# Side-chain swaps in an antibody Fv designed against a Nocardia DUF6968 family protein

Target, the DUF6968 family protein from Nocardia: MNAREFGPPLGTRTVATASGSVDVTIGRPRQDSARPRIYLCPYRIGDRADAYAEGIDQVHALMSAIHSVSAILKIPRDWPGN

Starting Fv, with each chain numbered sequentially: VH: EVKLEESGGGLVQAGGSMKLSCVASGFTFSDFYFNWVRQSPEKGLEWVAEILRKRLGYATHYAESVKGRFSISRDDSRSTVYLQMNNLRAEDTGIYYCTREIPETVRGMDYWGQGTSVTVSS VL: DIVLTQSPASLAVSPGQRATISCRPSESVKVEKNNFLNWFQQKPGQPPKLLIYAASELQSGVPARFTGSGSGTDFSLNIHPMEEDDIAMYFCQQDVQYPLTFGGGTKLEIK

A model of the two together, with the target as the first chain:
């Protein structure tokens, strides 16, 4: 099994949470080579395994990644605006 | 054992409405995408609609021939896919199949139901 | 829309011989290394059944006498040796882009 490659990051931010600070990296949204009608946006939260949000286009996948980070870290829904 | 069971077909007058159901079992319903595909002697196999999973916002896509008239939906708690068909036309006549689509792989539509027959009378 | 042109429309093959069915998409169905071209078998009174996915990958439970090949815009399904159980309609299908489309089908019979 070949893990999906994270690729070059789009950006990184240190996020303050109730349990301390954590680095969040958002990767570049891209077409899924296994399902080309679907887009993936990689994201990494601290030392957790790389994760991939899905979307119907690049923008949707990016927003899905941002929403996933917000949900996992239990921070405001309007993140990354804070 | 994967099962997809369509129901709700039958005879309907042109201009009428009909709702098809597809009840699934034997797999984790919420992980999959679903499609409706219809078959007629005149047009063969014709893709109708797709509904994606929850983390894709349950996004839907439609064949141009049914846009604005048909609506695909799903209820993950009941493991059921629906196709609401409005303003039906003779050209909508056919056997309607429910299919599951495997995400994250190249495999696609790996299982189909037995189909439900829809006849639209003029 | 990607139109899939199948040929022949009908084919009769003697048992033990080779059947070859062609599918030609109007546009390439290849993205990176993957060809998004599938083959389905449909016996009378039954739904389509997946045989081959990604042009050449055999679906679980499908006999090895079925072989898919090709790339881009030119694909073939080969059945060798032909058996009576293989009497069916065969359809190619692309799932690279919306709308998803099917070929017109090939009726395969015993000669």
């Amino acid at each position: 099994m070949n893990a999906r490659e994270f690729g070059p990051p789009l950006g990184t931010r240190t996020v303050a949470t109730a349990s301390g600070s954590v680095d969040v990296t958002i990767g570049r949204p891209r077409q899924d080579s296994a399902r080309p009608r679907i887009y993936l946006c990689p994201y990494r939260i601290g030392d957790r395994a790389d994760a991939y949000a899905e979307g119907i286009d690049q923008v949707h996948a990016l927003m899905s990644a941002i929403h996933s980070v917000s949900a996992i870290l239990k921070i405001p829904r309007d993140w990354p605006g804070n | 054992e994967v099962k997809l069971e369509e129901s709700g077909g039958g005879l309907v007058q042109a201009g009428g409405s009909m709702k098809l159901s597809c009840v699934a079992s034997g797999f984790t319903f919420s992980d999959f995408y679903f499609n409706w595909v219809r078959q007629s002697p005149e047009k063969g196999l014709e893709w109708v609609a797709e509904i994606l999973r929850k983390r894709l916002g349950y996004a839907t896509h439609y064949a141009e021939s049914v846009k604005g008239r048909f609506s695909i939906s799903r209820d993950d708690s009941r493991s059921t896919v629906y196709l609401q068909m409005n303003n039906l036309r003779a050209e909508d006549t056919g056997i309607y199949y429910c299919t599951r689509e495997i995400p994250e792989t190249v495999r696609g539509m790996d299982y189909w139901g037995q189909g439900t027959s829809v006849t639209v009378s003029s | 829309d990607i139109v899939l042109t199948q040929s022949p429309a009908s084919l009769a093959v003697s048992p033990g011989q080779r059947a070859t069915i062609s599918c030609r998409p109007s546009e390439s169905v290849k993205v990176e290394k993957n060809n998004f071209l599938n083959w389905f078998q449909q016996k009378p009174g039954q739904p389509p059944k997946l045989l081959i996915y990604a042009a050449s990958e055999l679906q679980s439970g499908v006999p090895a006498r079925f072989t898919g090949s090709g790339s881009g815009t030119d694909f073939s399904l080969n059945i060798h040796p032909m058996e009576e159980d293989d009497i069916a309609m065969y359809f190619c299908q692309q799932d690279v882009q919306y709308p998803l489309t099917f070929g017109g089908g090939t009726k395969l019979e015993i000669k």

All structures and binding changes came from a model's prediction of each variant's interface, and none was measured.

## 1. Light V31F

Light Val31, in CDR-L1, rested against Pro36 in a target loop. Following V31F, the complex showed improved predicted binding, and this mutant became the current lead. The phenylalanine kept Pro36 and also reached target Gln31 and Ser33, probably because its ring could cover more of the loop than valine. Light Glu32 gained a hydrogen bond to target Ser33, and heavy Glu104 met target Arg4.

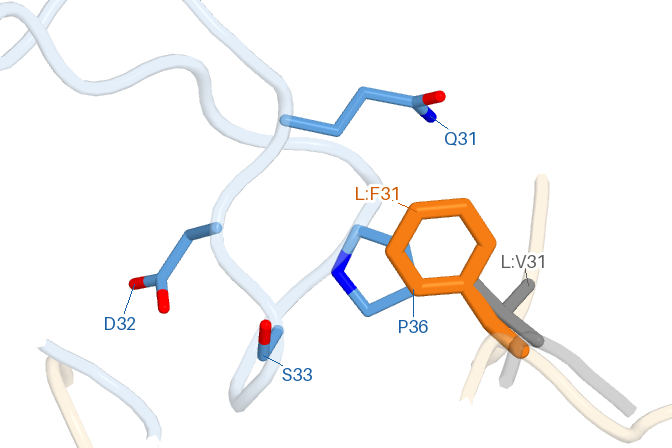
Light V31F beside target Gln31, Asp32, Ser33 and Pro36, with the old side chain gray, the new one orange and target residues blue. These views use one predicted model apiece and draw its polar contacts as dashes; a bond that most other predictions lack is treated as absent in the text.

## 2. Light F36L

Light Phe36, also in CDR-L1, lay against target Ala34 and Pro36. The computed verdict on F36L was essentially unchanged binding, so the current lead stood. Leucine retained only Pro36, and light Glu32 still touched target Ser33 but lost its hydrogen bond. A sizeable nonpolar group against the proline appeared to suffice.

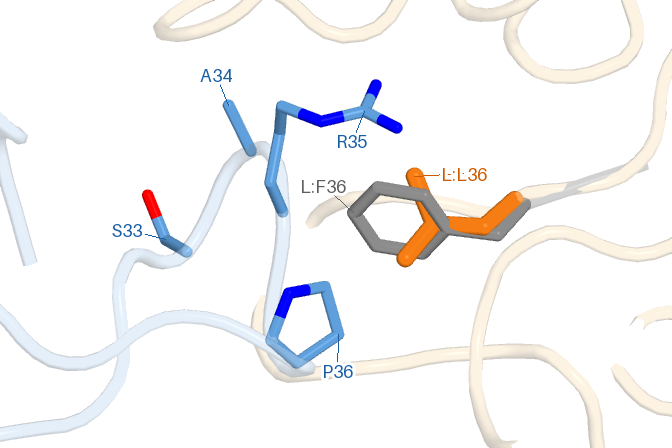
Light F36L with target Ser33, Ala34, Arg35 and Pro36.

## 3. Heavy Y33R

Heavy Tyr33, in CDR-H1, packed against target Ile38. The model judged Y33R a large loss for binding, and the swap was discarded. No reliable pose emerged, so the new contacts were unknown. Arginine plausibly made a poor partner for isoleucine and brought positive charge toward target Arg35 and Arg37.

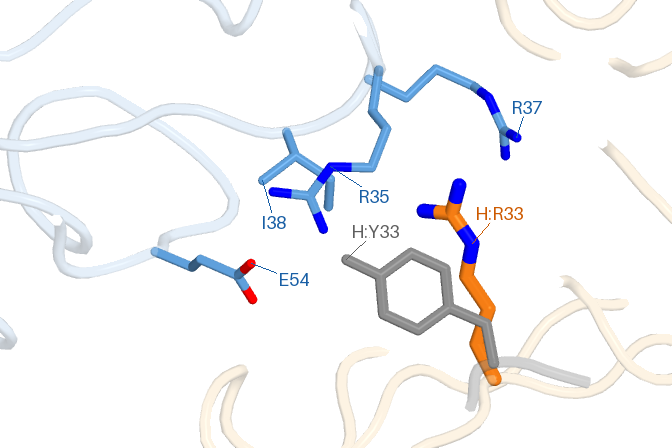
Heavy Y33R with target Arg35, Arg37, Ile38 and Glu54.

## 4. Light Y98D

Light Tyr98, in CDR-L3, both lay against target Arg37 and hydrogen-bonded to it. Y98D was expected to weaken binding and was not retained. Aspartate stayed in contact and formed a salt bridge, which apparently could not replace the broad surface a ring offers to arginine. Heavy Leu56 also lost target Glu54 and Gly55, which were picked up by heavy Tyr33 and Leu52 respectively, and heavy Thr105 lost its backbone hydrogen bond with target Arg35.

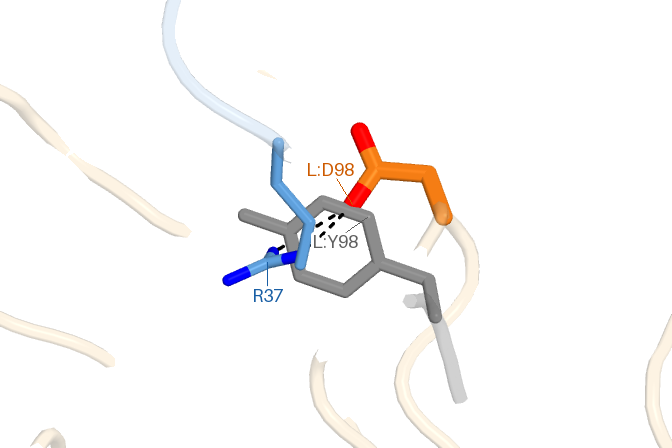
Light Y98D with target Arg37.

## 5. Light F36M

F36M put a flexible methionine in place of the light-chain ring that touched target Ala34 and Pro36. Following this swap, modelled binding was about the same, and the current lead was kept. Like leucine, methionine held Pro36 alone, and light Glu32 again lost its hydrogen bond to target Ser33. Aromatic character seemed dispensable here.

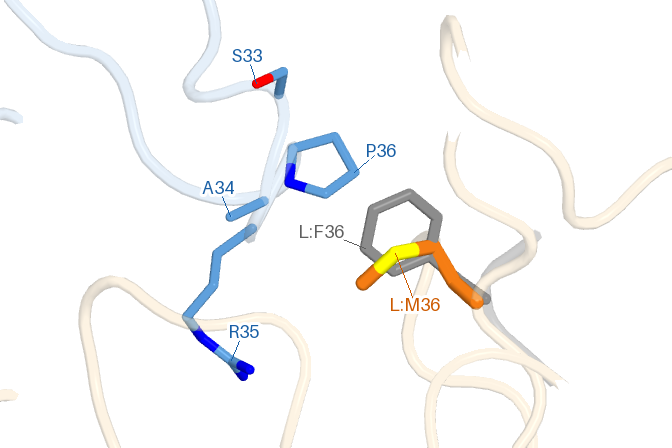
Light F36M with target Ser33, Ala34, Arg35 and Pro36.

## 6. Heavy E104F with light F31V/Q97E

Heavy Glu104, in CDR-H3, touched target Arg4 and sat near the like-charged target Glu54. Light Phe31 covered target Gln31, Ser33 and Pro36, while light Gln97, in CDR-L3, only grazed target Arg37. The predicted verdict on E104F/F31V/Q97E was sharply reduced binding, and all three were dropped. The mutant could not be placed with confidence. Reversing the earlier V31F gain probably contributed, but the effects of the other swaps could not be separated.

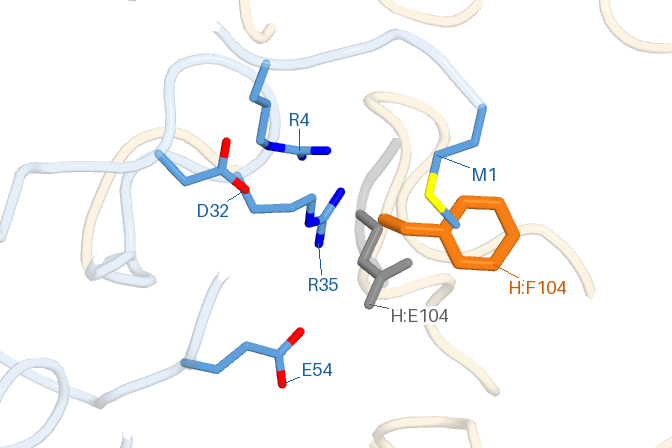
Heavy E104F with target Met1, Arg4, Asp32, Arg35 and Glu54.

## 7. Heavy L56K

Heavy Leu56, in CDR-H2, sat against Glu54 and Gly55 on a target strand. In the prediction, L56K was a major loss for binding, leaving the current lead in place. There was no dependable pose to inspect. Although lysine might have paired with the glutamate, the result suggested that this site needed nonpolar packing more than a complementary charge.

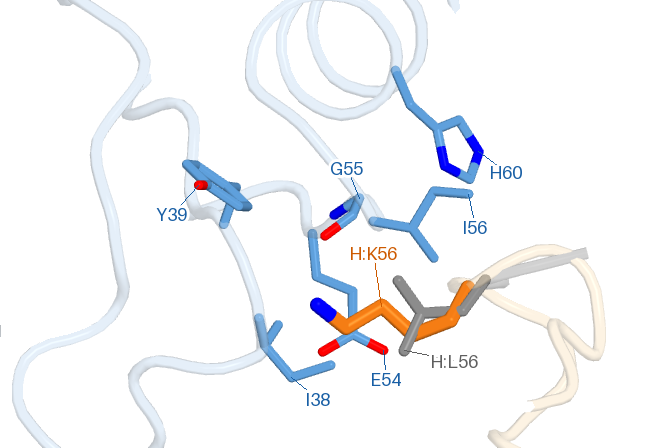
Heavy L56K, laid onto the earlier design's pose, with target Ile38, Glu54, Gly55, Ile56 and His60.

## 8. Light F36P

F36P introduced proline where light Phe36 met target Ala34 and Pro36. It was expected to weaken binding severely and was set aside. The model found no convincing arrangement of the complex. Proline has little reach and cannot donate a backbone hydrogen bond, so it may have both removed packing and distorted the local backbone.

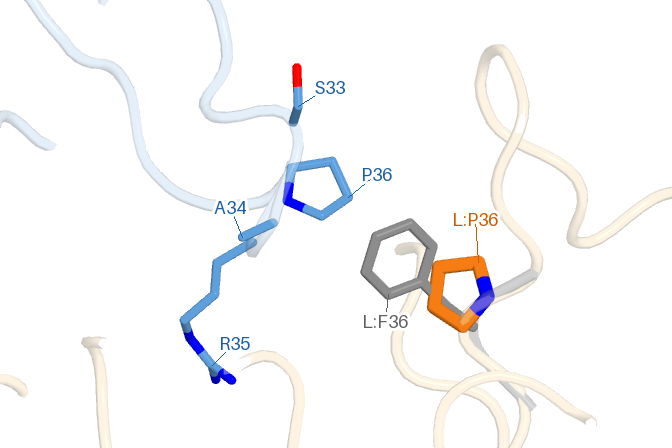
Light F36P, laid onto the earlier design's pose, with target Ser33, Ala34, Arg35 and Pro36.

## 9. Light F36V

F36V replaced the same light-chain contact with target Ala34 and Pro36 by a short, branched side chain. With this swap, the complex showed impaired predicted binding, and phenylalanine was kept. Valine touched only Pro36, and light Glu32 lost its hydrogen bond to target Ser33. The tolerated leucine and methionine had done the same, so these contacts did not explain the difference. Valine may simply have filled the space less well.

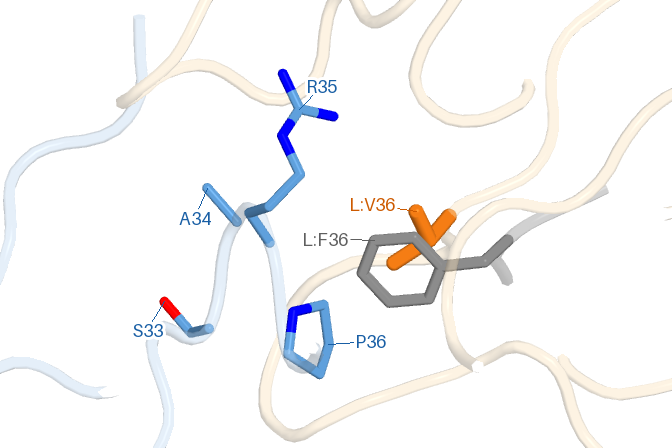
Light F36V with target Ser33, Ala34, Arg35 and Pro36.

## 10. Light L100R

Light Leu100, in CDR-L3, packed against target Arg37. The computed verdict on L100R was greatly reduced binding, and the mutant was abandoned. Its pose was too uncertain to interpret. A likely cause was the placement of a bulky positive group next to the target's own arginine.

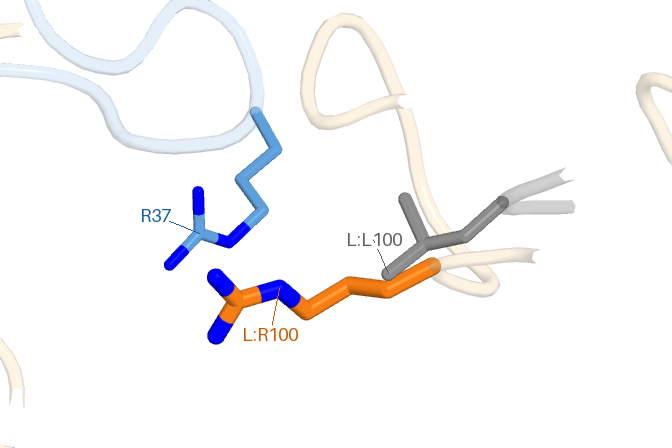
Light L100R with target Arg37.

## 11. Heavy P103A/V106L with light F31V

In CDR-H3, heavy Pro103 scarcely reached target Arg35, and heavy Val106 touched target Ala34. Light Phe31 spanned target Gln31, Ser33 and Pro36. The model saw P103A/V106L/F31V as a loss for binding, so the current lead remained.

Heavy Ala103 made a backbone hydrogen bond with target Arg35 as heavy Thr105 lost its own, and heavy Leu106 kept target Ala34. Light Val31 held target Ser33 and Pro36 but not Gln31, and heavy Glu104 drew away from target Arg4 and Glu54. Losing the light-chain ring was a plausible cause, although no swap was isolated.

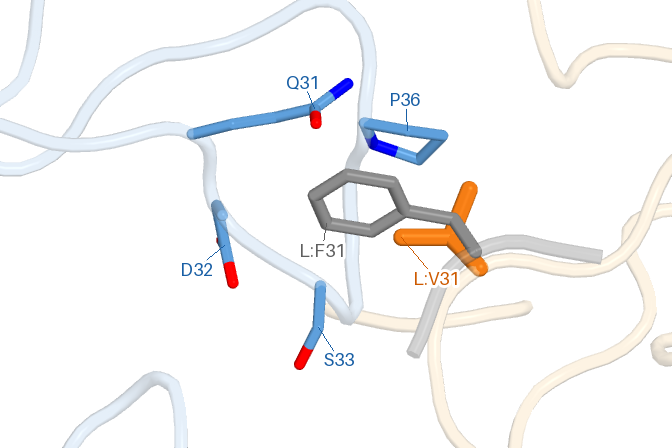
Light F31V with target Gln31, Asp32, Ser33 and Pro36.

## 12. Light Y98E

Y98E substituted glutamate for the light-chain tyrosine that packed on and hydrogen-bonded to target Arg37. It was expected to weaken binding and was not adopted. Glutamate touched the arginine and formed a salt bridge, with no contact changes elsewhere. Together with Y98D, this implied that tyrosine's ring and hydroxyl served better than an acid of either length, perhaps because heavy Glu50 and Glu101 already paired with that arginine.

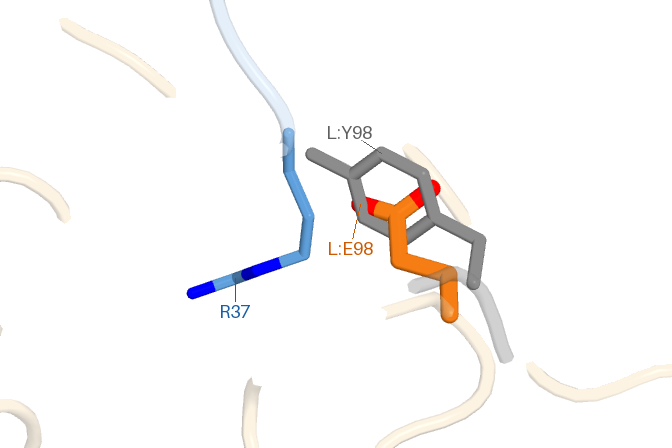
Light Y98E with target Arg37.

## 13. Heavy A59L

Heavy Ala59, in CDR-H2, made only marginal contact with target Ile56. Following A59L, modelled binding was strongly impaired, and the swap was rejected. Leucine reached target Gly55, Ile56 and the helical His60, and heavy Glu104 gained a salt bridge with target Arg4, but light Tyr98 lost its hydrogen bond to target Arg37. These changes hardly accounted for so large a drop. The added bulk may have shifted the target unfavorably.

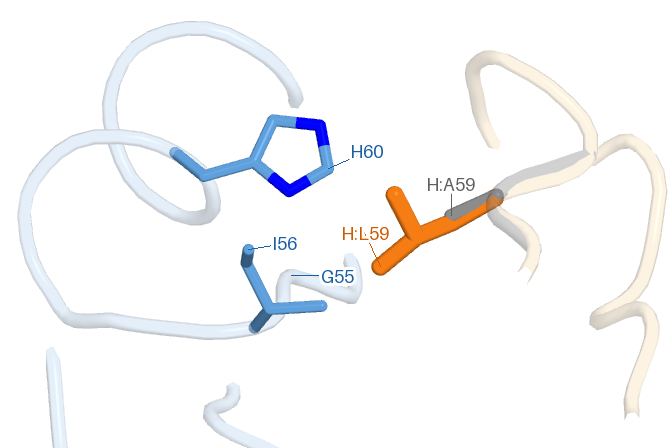
Heavy A59L, with the old binder laid onto the new pose, beside target Gly55, Ile56 and His60.

## 14. Heavy R53Y

Heavy Arg53, in CDR-H2, formed a salt bridge with target Glu54. The predicted verdict on R53Y was improved binding, and the mutant became the current lead. Tyrosine hydrogen-bonded to the glutamate and also lay against it, while heavy Glu104 lost touch with target Arg4. A rigid ring bearing a polar group seemed to suit this partner better than a flexible, charged chain.

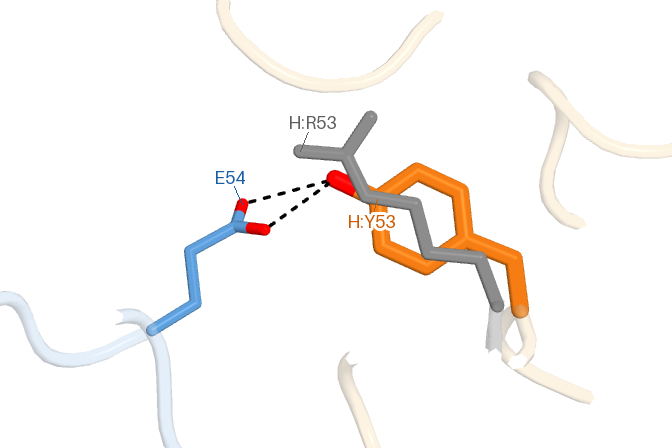
Heavy R53Y with target Glu54.

## 15. Heavy Y33F/L56I/P103A

Heavy Tyr33 rested on target Ile38, heavy Leu56 on target Glu54 and Gly55, and heavy Pro103 just brushed target Arg35. By the model's account, Y33F/L56I/P103A was a gain for binding, and all three swaps entered the current lead.

Heavy Phe33 kept target Ile38, and heavy Ile56 added it to the strand contacts. Target Arg35 gained a backbone hydrogen bond with heavy Ala103 and packing from heavy Val106, but lost its salt bridge with heavy Glu101 and its backbone hydrogen bonds with heavy Ile102 and Thr105. Fuller nonpolar coverage of target Ile38 may have helped, though no single swap could be credited, and P103A had also appeared in a weaker mutant.

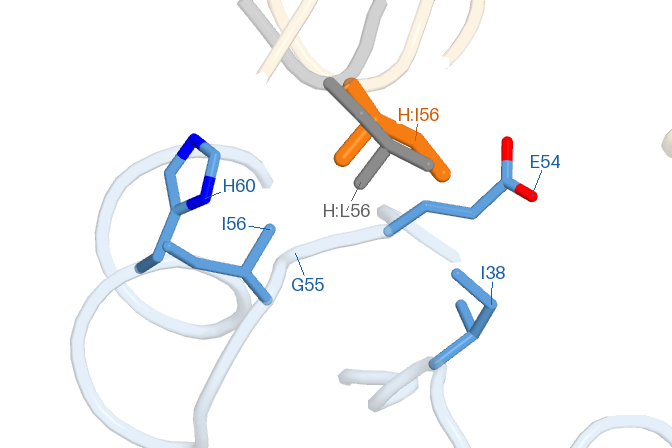
Heavy L56I with target Ile38, Glu54, Gly55, Ile56 and His60.

## The resulting design and the target's preferences

The best design combined light V31F with heavy Y33F/R53Y/L56I/P103A. It was predicted to bind far better than the starting Fv, with moderate confidence in the interface.

Final sequence: VH: EVKLEESGGGLVQAGGSMKLSCVASGFTFSDFFFNWVRQSPEKGLEWVAEILYKRIGYATHYAESVKGRFSISRDDSRSTVYLQMNNLRAEDTGIYYCTREIAETVRGMDYWGQGTSVTVSS VL: DIVLTQSPASLAVSPGQRATISCRPSESVKFEKNNFLNWFQQKPGQPPKLLIYAASELQSGVPARFTGSGSGTDFSLNIHPMEEDDIAMYFCQQDVQYPLTFGGGTKLEIK

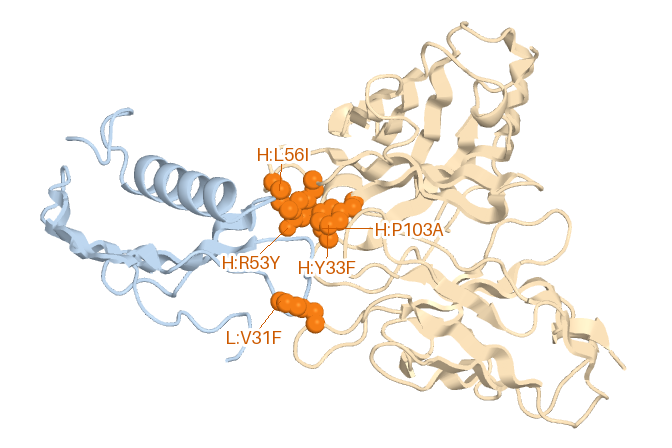
The whole final complex, with the target pale blue, the binder pale orange and side chains that differ from the start as orange spheres.

The predictions favored a binder that enclosed the target loop from Gln31 to Ile38 and the strand at Glu54 and Gly55. Around target Pro36, they preferred phenylalanine to valine at light 31, and a large nonpolar residue at light 36, where phenylalanine, leucine and methionine were comparable. Target Arg37 was held by light Tyr98 and Leu100, together with heavy Glu50 and Glu101 and a backbone hydrogen bond with light Asp95, although the last three positions were never varied.

Target Ile38 was best served by an aromatic residue at heavy 33 and a branched nonpolar one at heavy 56. Target Glu54 favored tyrosine at heavy 53, with heavy Arg55 supplying a salt bridge in the final model.

The predictions argued against positive charge at heavy 33, heavy 56 or light 100, acids at light 98, valine or proline at light 36, and enlarging heavy Ala59 to leucine. At both light 98 and heavy 53, they favored a tyrosine that packed against and hydrogen-bonded to a charged target residue over a salt bridge to it.